# Side-chain changes in a helical minibinder against a Mesorhizobium DUF982 protein

The starting design was an 88-residue minibinder that laid two helices against its target, a DUF982 domain-containing protein from an unclassified Mesorhizobium. All structures and binding effects described here were computed, and none was measured at the bench.

Target sequence: MKDMFKAPIMIDDAAFGVRVIRCAMDAIEFLEEWPFEKRSKLHARACEACCAAYDGRGRPEAARKAFLAWARVAGISPCGSIVIDGVEKSGIVDLL

Starting binder sequence: GPPTPREKRLMAEAARIAEQIDENADHHFKLRQARNQLMAALKMPGLGGKLRAEYEDLLRRVKEKMAEVHAIIDKLVDQLAAVQRKLA

A model of the two together, with the target as the first chain:
Amino acid sequence: MKDMFKAPIMIDDAAFGVRVIRCAMDAIEFLEEWPFEKRSKLHARACEACCAAYDGRGRPEAARKAFLAWARVAGISPCGSIVIDGVEKSGIVDLL
Amino acid sequence: GPPTPREKRLMAEAARIAEQIDENADHHFKLRQARNQLMAALKMPGLGGKLRAEYEDLLRRVKEKMAEVHAIIDKLVDQLAAVQRKLA
């Protein structure tokens, strides 16, 4: 209850399979499985936010956002992510 | 007790930095999707030489931008940590 997310995060990743992240502890377990050599400052921030939420020192939704920010940069596609269909040069140039 | 005016300013600053992290993380995710699409397109049979060169140039630029966005995120995380330390 104290560290529960308002909405679970569904991860479907080729390397890690299907995972459901319902709370900060679930997020911590997943973050600790991530290869040490690939851990970034954003990974560390996500860990800190999730630990704070688990300990009751932080809000679960702040932890949820920090986890999602890390996942986006790490290339893990949470269910419901927007995907760019096909290759459109103008759309890609706009990202630059 | 309620936050002081100084604490309110620091909390607002932390919120602004966190929003910038979220925005840059989303930008990085879209760039990664574009990178993956370009890589898939470059593997297609029958891709003409001119179009291949255009996709290769775009792929290079997307990869460069991803590194730039990642560096921006790293700086923002450091800034957020500094603000959060002042609130401790």

Along the binder's first helix, Ile21 rested on target Arg45, Ala25 on target Ala69, His28 on target Val73, and Phe29 on target Arg72 and Ser77. Binder Arg32 and His27 hydrogen-bonded to the target backbone at Val73 and Leu95, respectively. Binder Lys30, Leu31, Ala34, Gln37 and Leu38 covered a hydrophobic group of target residues: Ile84, Val87, Ile92 and Leu95.

The second helix ran from target Lys89, salt-bridged to binder Glu54, past target Leu96 to target Lys41, Leu42 and Arg45. There, binder Asp78 paired with the lysine. Each round altered the working design, meaning the best sequence up to that point.

## Round 1: Asp22Asn + Asn36Asp + His70Leu

Asp22Asn + Asn36Asp + His70Leu increased predicted affinity and became the working design. Binder Asp22 had grazed target Arg45, Lys65 and Ala69, while Asn22 grazed only the latter two. Binder Leu70 kept the histidine's light touch on target Val73 but not on Ser40, and binder position 36 made no lasting contact either way. These small differences do not explain the gain, and no single change can be credited.

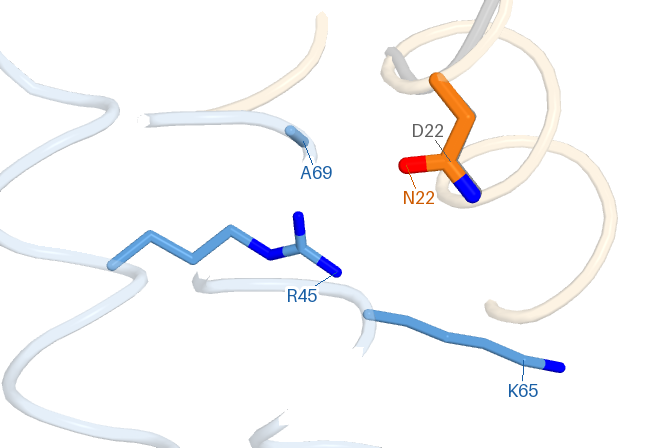
Asp22Asn, with the old side chain in gray, the new one in orange, and target Arg45, Lys65 and Ala69 in blue. These views use one predicted model apiece and draw its polar contacts as dashes; some don't hold up in repeat predictions, and the text doesn't count them.

## Round 2: Val77Leu

Val77Leu scored far below the working design. In the second helix, binder Val77 had leaned on target Lys41, whereas the leucine variant could not be placed reliably on the target. Leucine is also hydrophobic but reaches farther, so space here may be limited.

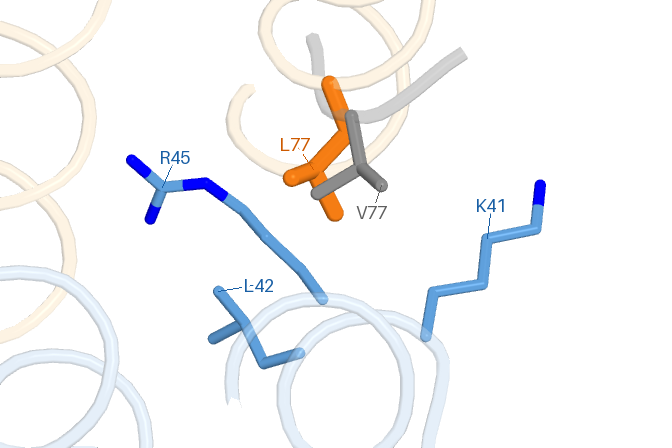
Val77Leu beside target Lys41, Leu42 and Arg45.

## Round 3: Phe29Thr + Leu31Phe + Arg32Gln

Phe29Thr + Leu31Phe + Arg32Gln was predicted to impair binding severely, and no dependable complex emerged. The changes removed the ring lying against target Arg72 and Ser77, added bulk at target Leu95, and shortened the residue that bonded to the backbone of target Val73. Any of these could have contributed.

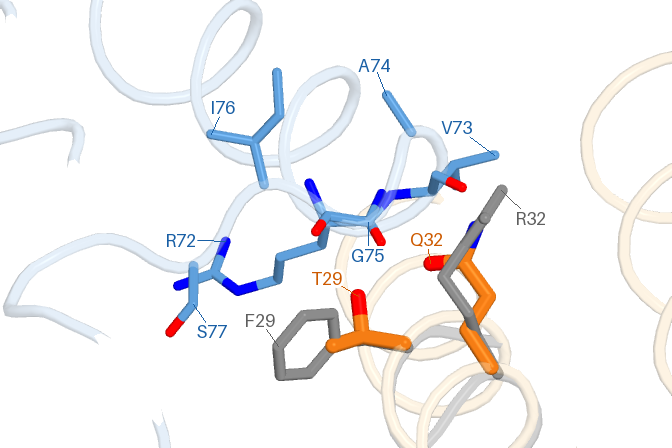
Arg32Gln and Phe29Thr, overlaid on the earlier design's pose, with target Arg72, Val73, Gly75 and Ser77.

## Round 4: Ile21Val + Ile73Val + Asp78Ser

With Ile21Val + Ile73Val + Asp78Ser, predicted affinity decreased sharply. Binder Ile21, Ile73 and Asp78 had met target Arg45, Leu42 and Lys41, respectively. Each replacement was smaller, and serine cannot form a salt bridge, so this end of the interface probably lost packing and charge pairing, though the variant's placement was uncertain.

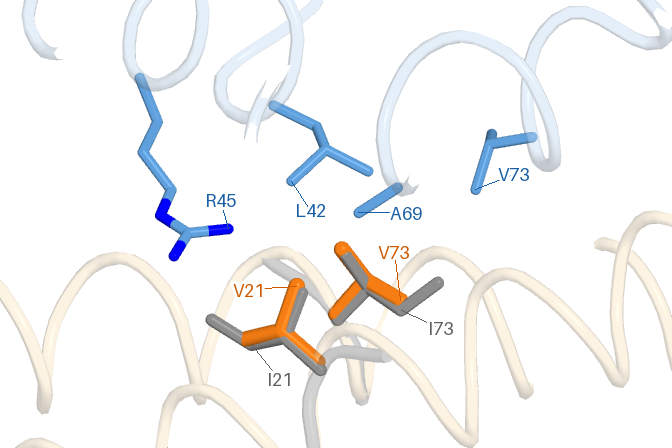
Ile21Val and Ile73Val, superimposed on the earlier design's pose, near target Leu42, Arg45, Ala69 and Val73.

## Round 5: Arg32Leu + Tyr55Phe + Leu58Phe

Arg32Leu + Tyr55Phe + Leu58Phe underperformed heavily in silico and gave no trustworthy binding mode. A leucine side chain cannot donate a hydrogen bond to the backbone of target Val73 as binder Arg32 could. Binder Tyr55 and Leu58 had both lain against target Lys89, where a missing hydroxyl or an added ring may also have mattered.

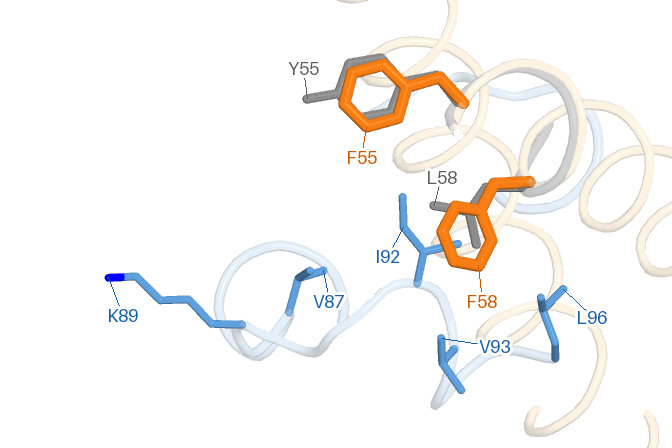
Leu58Phe and Tyr55Phe with target Val87, Lys89, Ile92, Val93 and Leu96.

## Round 6: Asn22Trp + Tyr55Val + Leu80Trp

Asn22Trp + Tyr55Val + Leu80Trp brought a large decrease in predicted affinity. Tryptophan replaced binder Asn22 near target Lys65 and Ala69, and binder Leu80 on target Arg45. Valine took away the ring covering target Val87 and Lys89. Crowding and lost packing were both plausible, but the modelled complex was too uncertain to distinguish them.

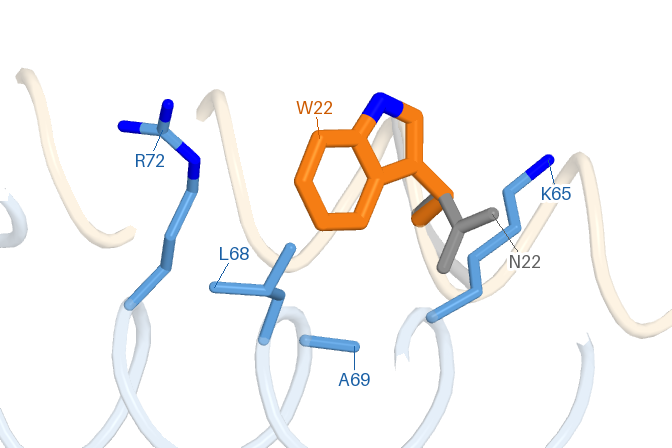
Asn22Trp facing target Lys65, Leu68, Ala69 and Arg72.

## Round 7: Asn22Asp + His28Tyr + Asp78Glu

Asn22Asp + His28Tyr + Asp78Glu scored far below the working design, with no convincing fit to the target. Binder position 22 reverted to its starting residue. Tyrosine enlarged binder position 28, whose histidine now both touched target Val73 and bonded to its backbone. Glutamate kept the charge facing target Lys41 but lengthened its reach. The individual effects could not be separated.

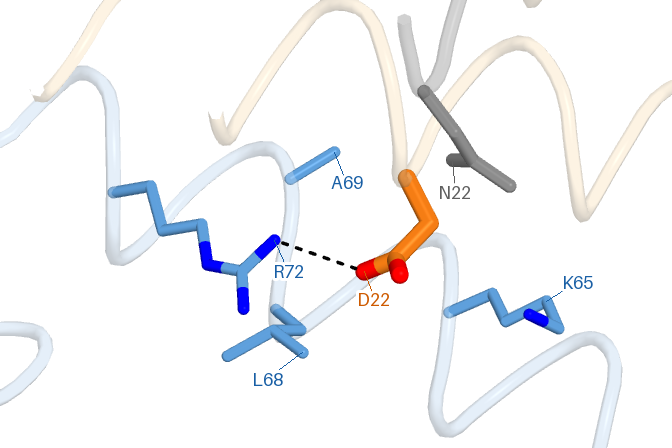
Asn22Asp near target Lys65, Leu68, Ala69 and Arg72.

## Round 8: Ala18Thr

Ala18Thr was predicted to impair binding. At this peripheral site in the first helix, both residues only brushed target Arg45, yet distant binder Leu38 lost its contact with target Val87. Threonine is less favorable in helices than alanine and may have subtly altered how the helix sat.

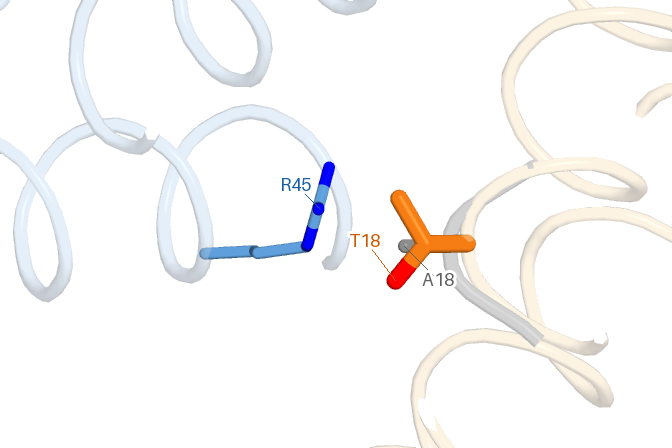
Ala18Thr next to target Arg45.

## Round 9: Ala34Ile

Ala34Ile underperformed the working design in silico. Binder Ala34 had tucked against target Ile92, and the variant had no well-defined position on the target. Although isoleucine matches this hydrophobic surface chemically, the gap may admit little more than a methyl group.

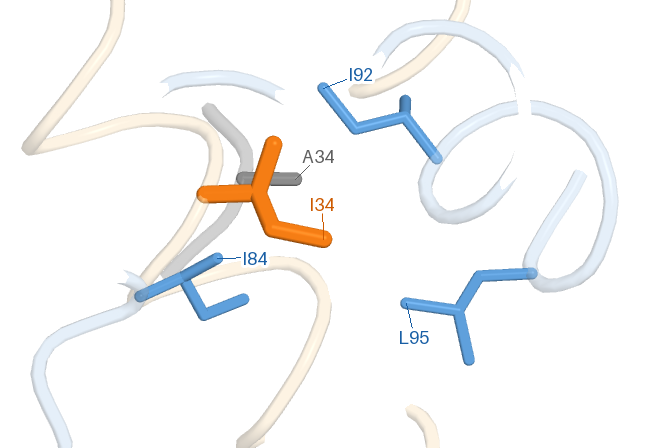
Ala34Ile among target Ile84, Ile92 and Leu95.

## Round 10: Ala18Gly + Gln37Glu + Asp74Asn

After Ala18Gly + Gln37Glu + Asp74Asn, predicted affinity decreased and the bound arrangement became unclear. Glycine tends to loosen helices, binder Glu37 put a charge where glutamine had met hydrophobic target Ile84, and binder Asn74 removed a negative charge beside target Lys41. Each was a possible cost.

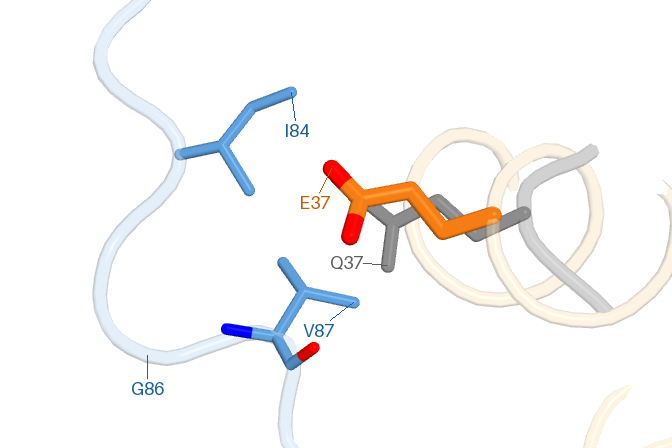
Gln37Glu alongside target Ile84, Gly86 and Val87.

## Round 11: Ala34Leu + Leu58Pro + Ile73Leu

Ala34Leu + Leu58Pro + Ile73Leu was predicted to impair binding greatly and yielded no reliable complex. The original residues had contacted target Ile92, Lys89 and Leu42, respectively. Proline, lacking a backbone amide hydrogen, may have disrupted the second helix, although added bulk at binder position 34 or the new shape at 73 could also have contributed.

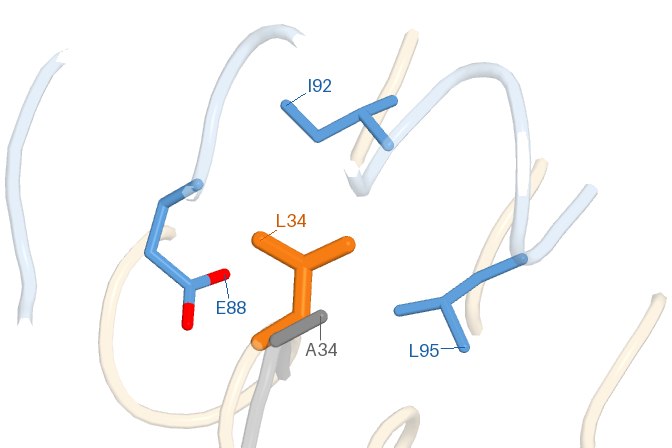
Ala34Leu with target Glu88, Ile92 and Leu95.

## Round 12: Ala18Glu

Ala18Glu scored below the working design. Despite its complementary charge, binder Glu18 formed no salt bridge with target Arg45 and merely skimmed it, as alanine had. The contacts leave the decrease unexplained.

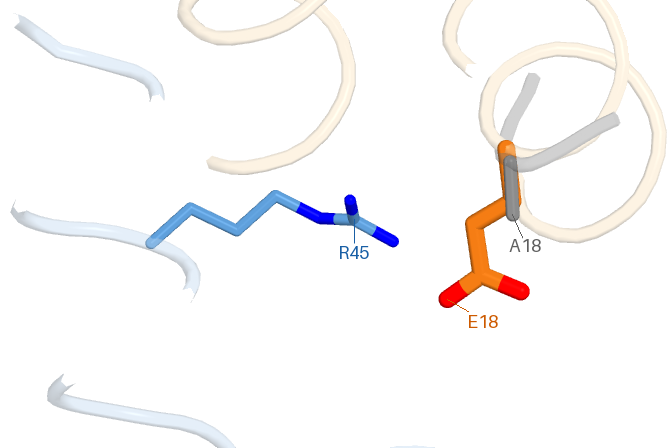
Ala18Glu next to target Arg45.

## Round 13: Phe29Glu

Phe29Glu decreased predicted affinity. Binder Phe29 had covered target Arg72 and Ser77, and without it the binder's placement was doubtful. Glutamate can pair with arginine, but this site appeared to prefer a broad aromatic face, which can lie along an arginine side chain.

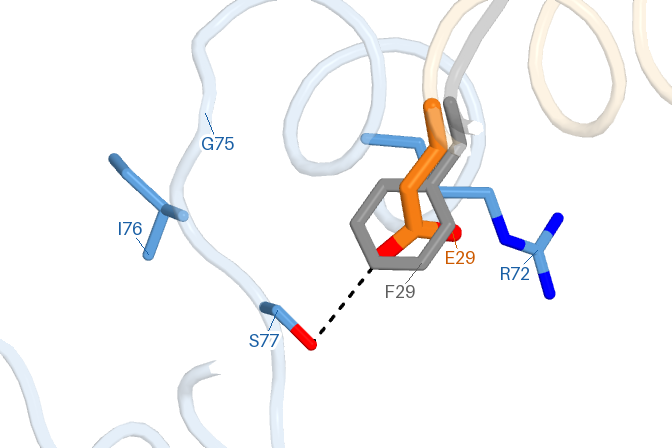
Phe29Glu beside target Arg72, Gly75, Ile76 and Ser77.

## Round 14: Val77Ile

Val77Ile underperformed in silico. Binder Ile77 kept valine's contact with target Lys41 and also reached target Leu42. However, binder Asp78 stopped packing against target Lys41, and binder Leu38 parted from target Val87. Together with Val77Leu, this suggested that even one extra carbon here disturbs the wider fit.

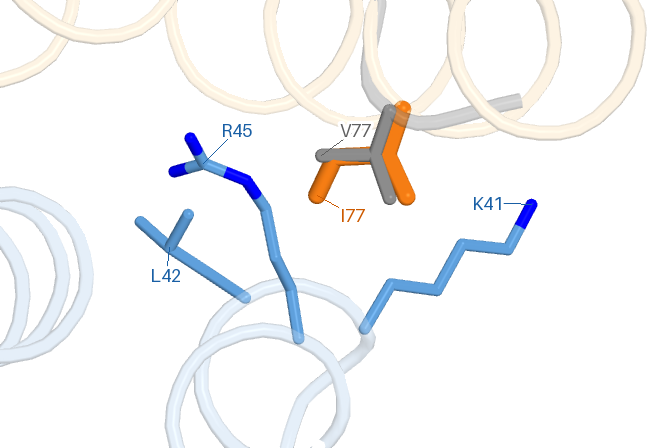
Val77Ile against target Lys41, Leu42 and Arg45.

## Round 15: His28Phe

His28Phe left predicted affinity essentially unchanged and was not carried forward. Binder Phe28 still rested on target Val73 but lacked the histidine's hydrogen bond to that backbone, and binder Gln37 lost contact with target Ile84. The bond was apparently dispensable, or the more hydrophobic ring made up for it.

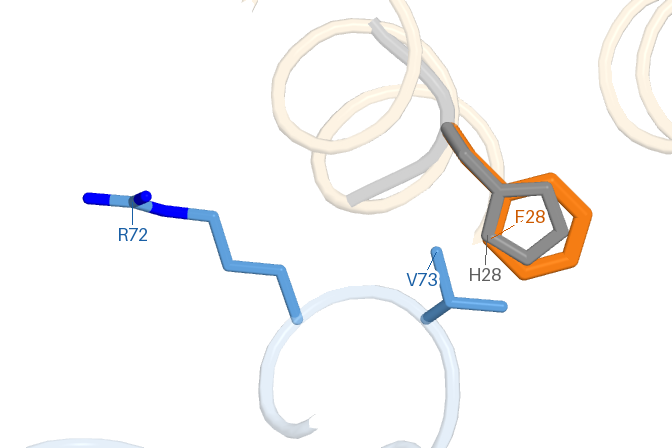
His28Phe with target Arg72 and Val73.

## Round 16: Lys30Val

Lys30Val was predicted to improve binding greatly and became the working design. Like the lysine, binder Val30 sat against target Leu95, but it offered a compact, uncharged surface. Elsewhere, binder Asn22 now pressed against target Lys65 and hydrogen-bonded to its backbone, and binder Asp26 gained a salt bridge with target Arg72. Binder Leu38 lost its contact with target Val87.

A better hydrophobic match may have let the first helix settle differently. Removing a positive charge one turn from binder Asp26 may also have freed that aspartate to pair with the target.

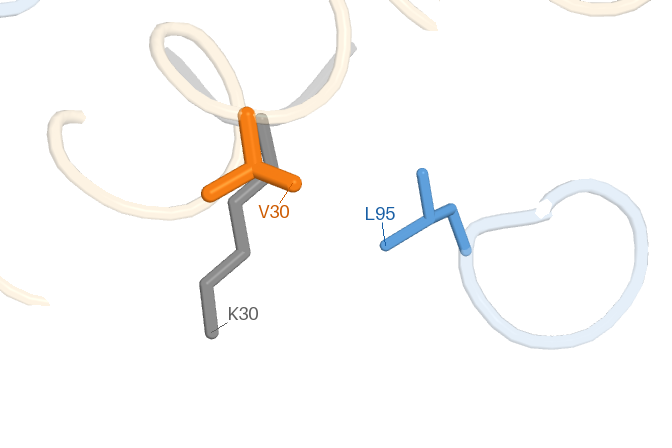
Lys30Val against target Leu95.

## Round 17: Ala25Val + Phe29Val + Ala41Gly

Ala25Val + Phe29Val + Ala41Gly scored far below the new working design. Binder Val25 added target Arg72 and Val73 to alanine's contact with target Ala69, while binder Val29 kept target Arg72 but lost Ser77. Binder position 41 had no steady partner before or after. Nearby, binder Ile21 left target Arg45, and binder Asn22 let go of target Lys65. Extra bulk at binder position 25 may have propped the helix away, though that change was not tested alone.

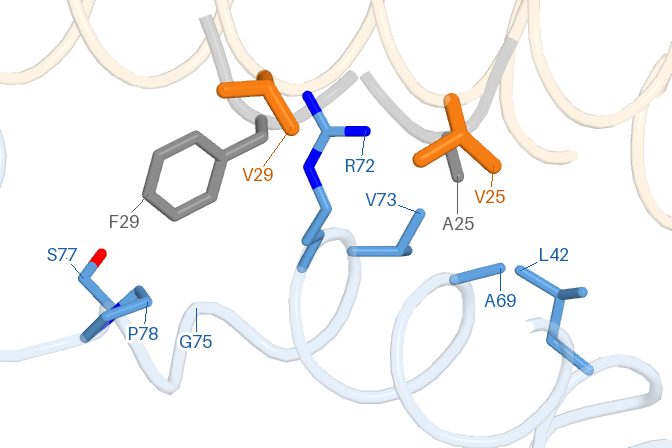
Phe29Val and Ala25Val near target Ala69, Arg72, Val73 and Ser77.

## Round 18: Ala18Thr

Ala18Thr, now made with binder Val30 present, decreased predicted affinity steeply. Threonine, like alanine, only grazed target Arg45. Binder Val77 gained a contact with that arginine, but binder Asn22 lost both its packing and its backbone hydrogen bond at target Lys65. The penalty exceeded that in round 8, perhaps because this design had those interactions to lose.

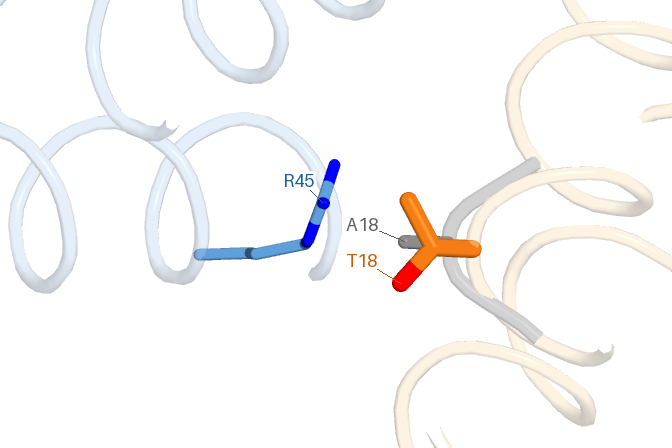
Ala18Thr beside target Arg45.

## Round 19: Ala18Thr + Arg35Glu + Gln84Arg

Ala18Thr + Arg35Glu + Gln84Arg underperformed by a wide margin in silico, leaving the binding mode unresolved. Binder Ala18 had lightly touched target Arg45, while binder Arg35 and Gln84 had no persistent target contacts. Since Ala18Thr alone had carried a large penalty, the role of the charge changes remained unknown.

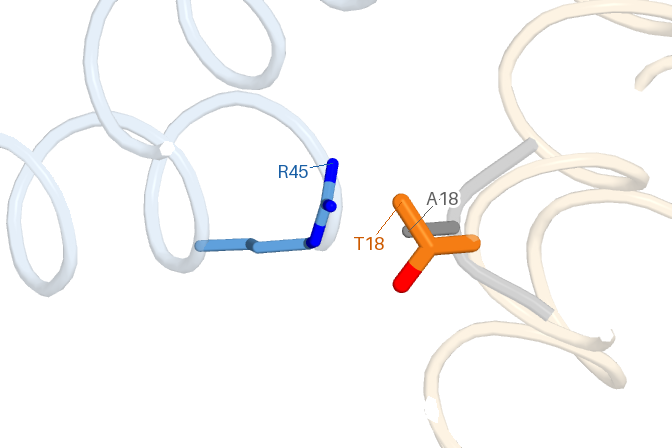
Ala18Thr shown with target Arg45.

## The final design

The best design overall came from round 16 and carried Asp22Asn + Lys30Val + Asn36Asp + His70Leu. It scored far above the starting design, and its interface was predicted with confidence.

Final binder sequence: GPPTPREKRLMAEAARIAEQINENADHHFVLRQARDQLMAALKMPGLGGKLRAEYEDLLRRVKEKMAEVLAIIDKLVDQLAAVQRKLA

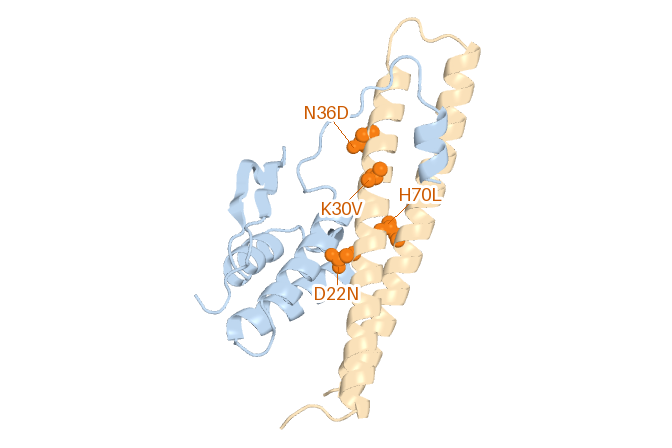
The whole final complex, with the target in pale blue, the binder in pale orange, and side chains that differ from the start as orange spheres.

## What the predictions favor against this target

On the binder's first helix, the predictions favored hydrophobic Val30 and Leu31 against target Leu95, and aromatic Phe29 on target Arg72 and Ser77. Lys30Val was the only change that increased predicted affinity by itself. Either histidine or phenylalanine served against target Val73 at binder position 28. Polar contacts framed this patch in the final model: binder Asp26 paired with target Arg72, and binder Asn22, His27 and Arg32 bonded to the target backbone at Lys65, Leu95 and Val73. Binder Ile21 and Leu38 extended the packing to target Arg45 and Ile92.

On the second helix, the favored design met target lysines with an acid and a hydrophobic neighbor: binder Glu54 and Leu58 at target Lys89, and binder Asp78 and Val77 at target Lys41. Binder Tyr55, Ile73 and Leu80 covered target Val87, Leu42 and Arg45. Of these binder positions, only 77 was varied alone, so the preferences of the others are less certain.

The predictions argued against enlarging binder Ala34 or Val77, removing the ring of binder Phe29, and replacing binder Ala18, peripheral though it was. Placing glutamate near a target arginine did not help at binder position 18 or 29. Extra local contacts were also a poor guide, since variants that gained them could lose interactions elsewhere and score below the working design.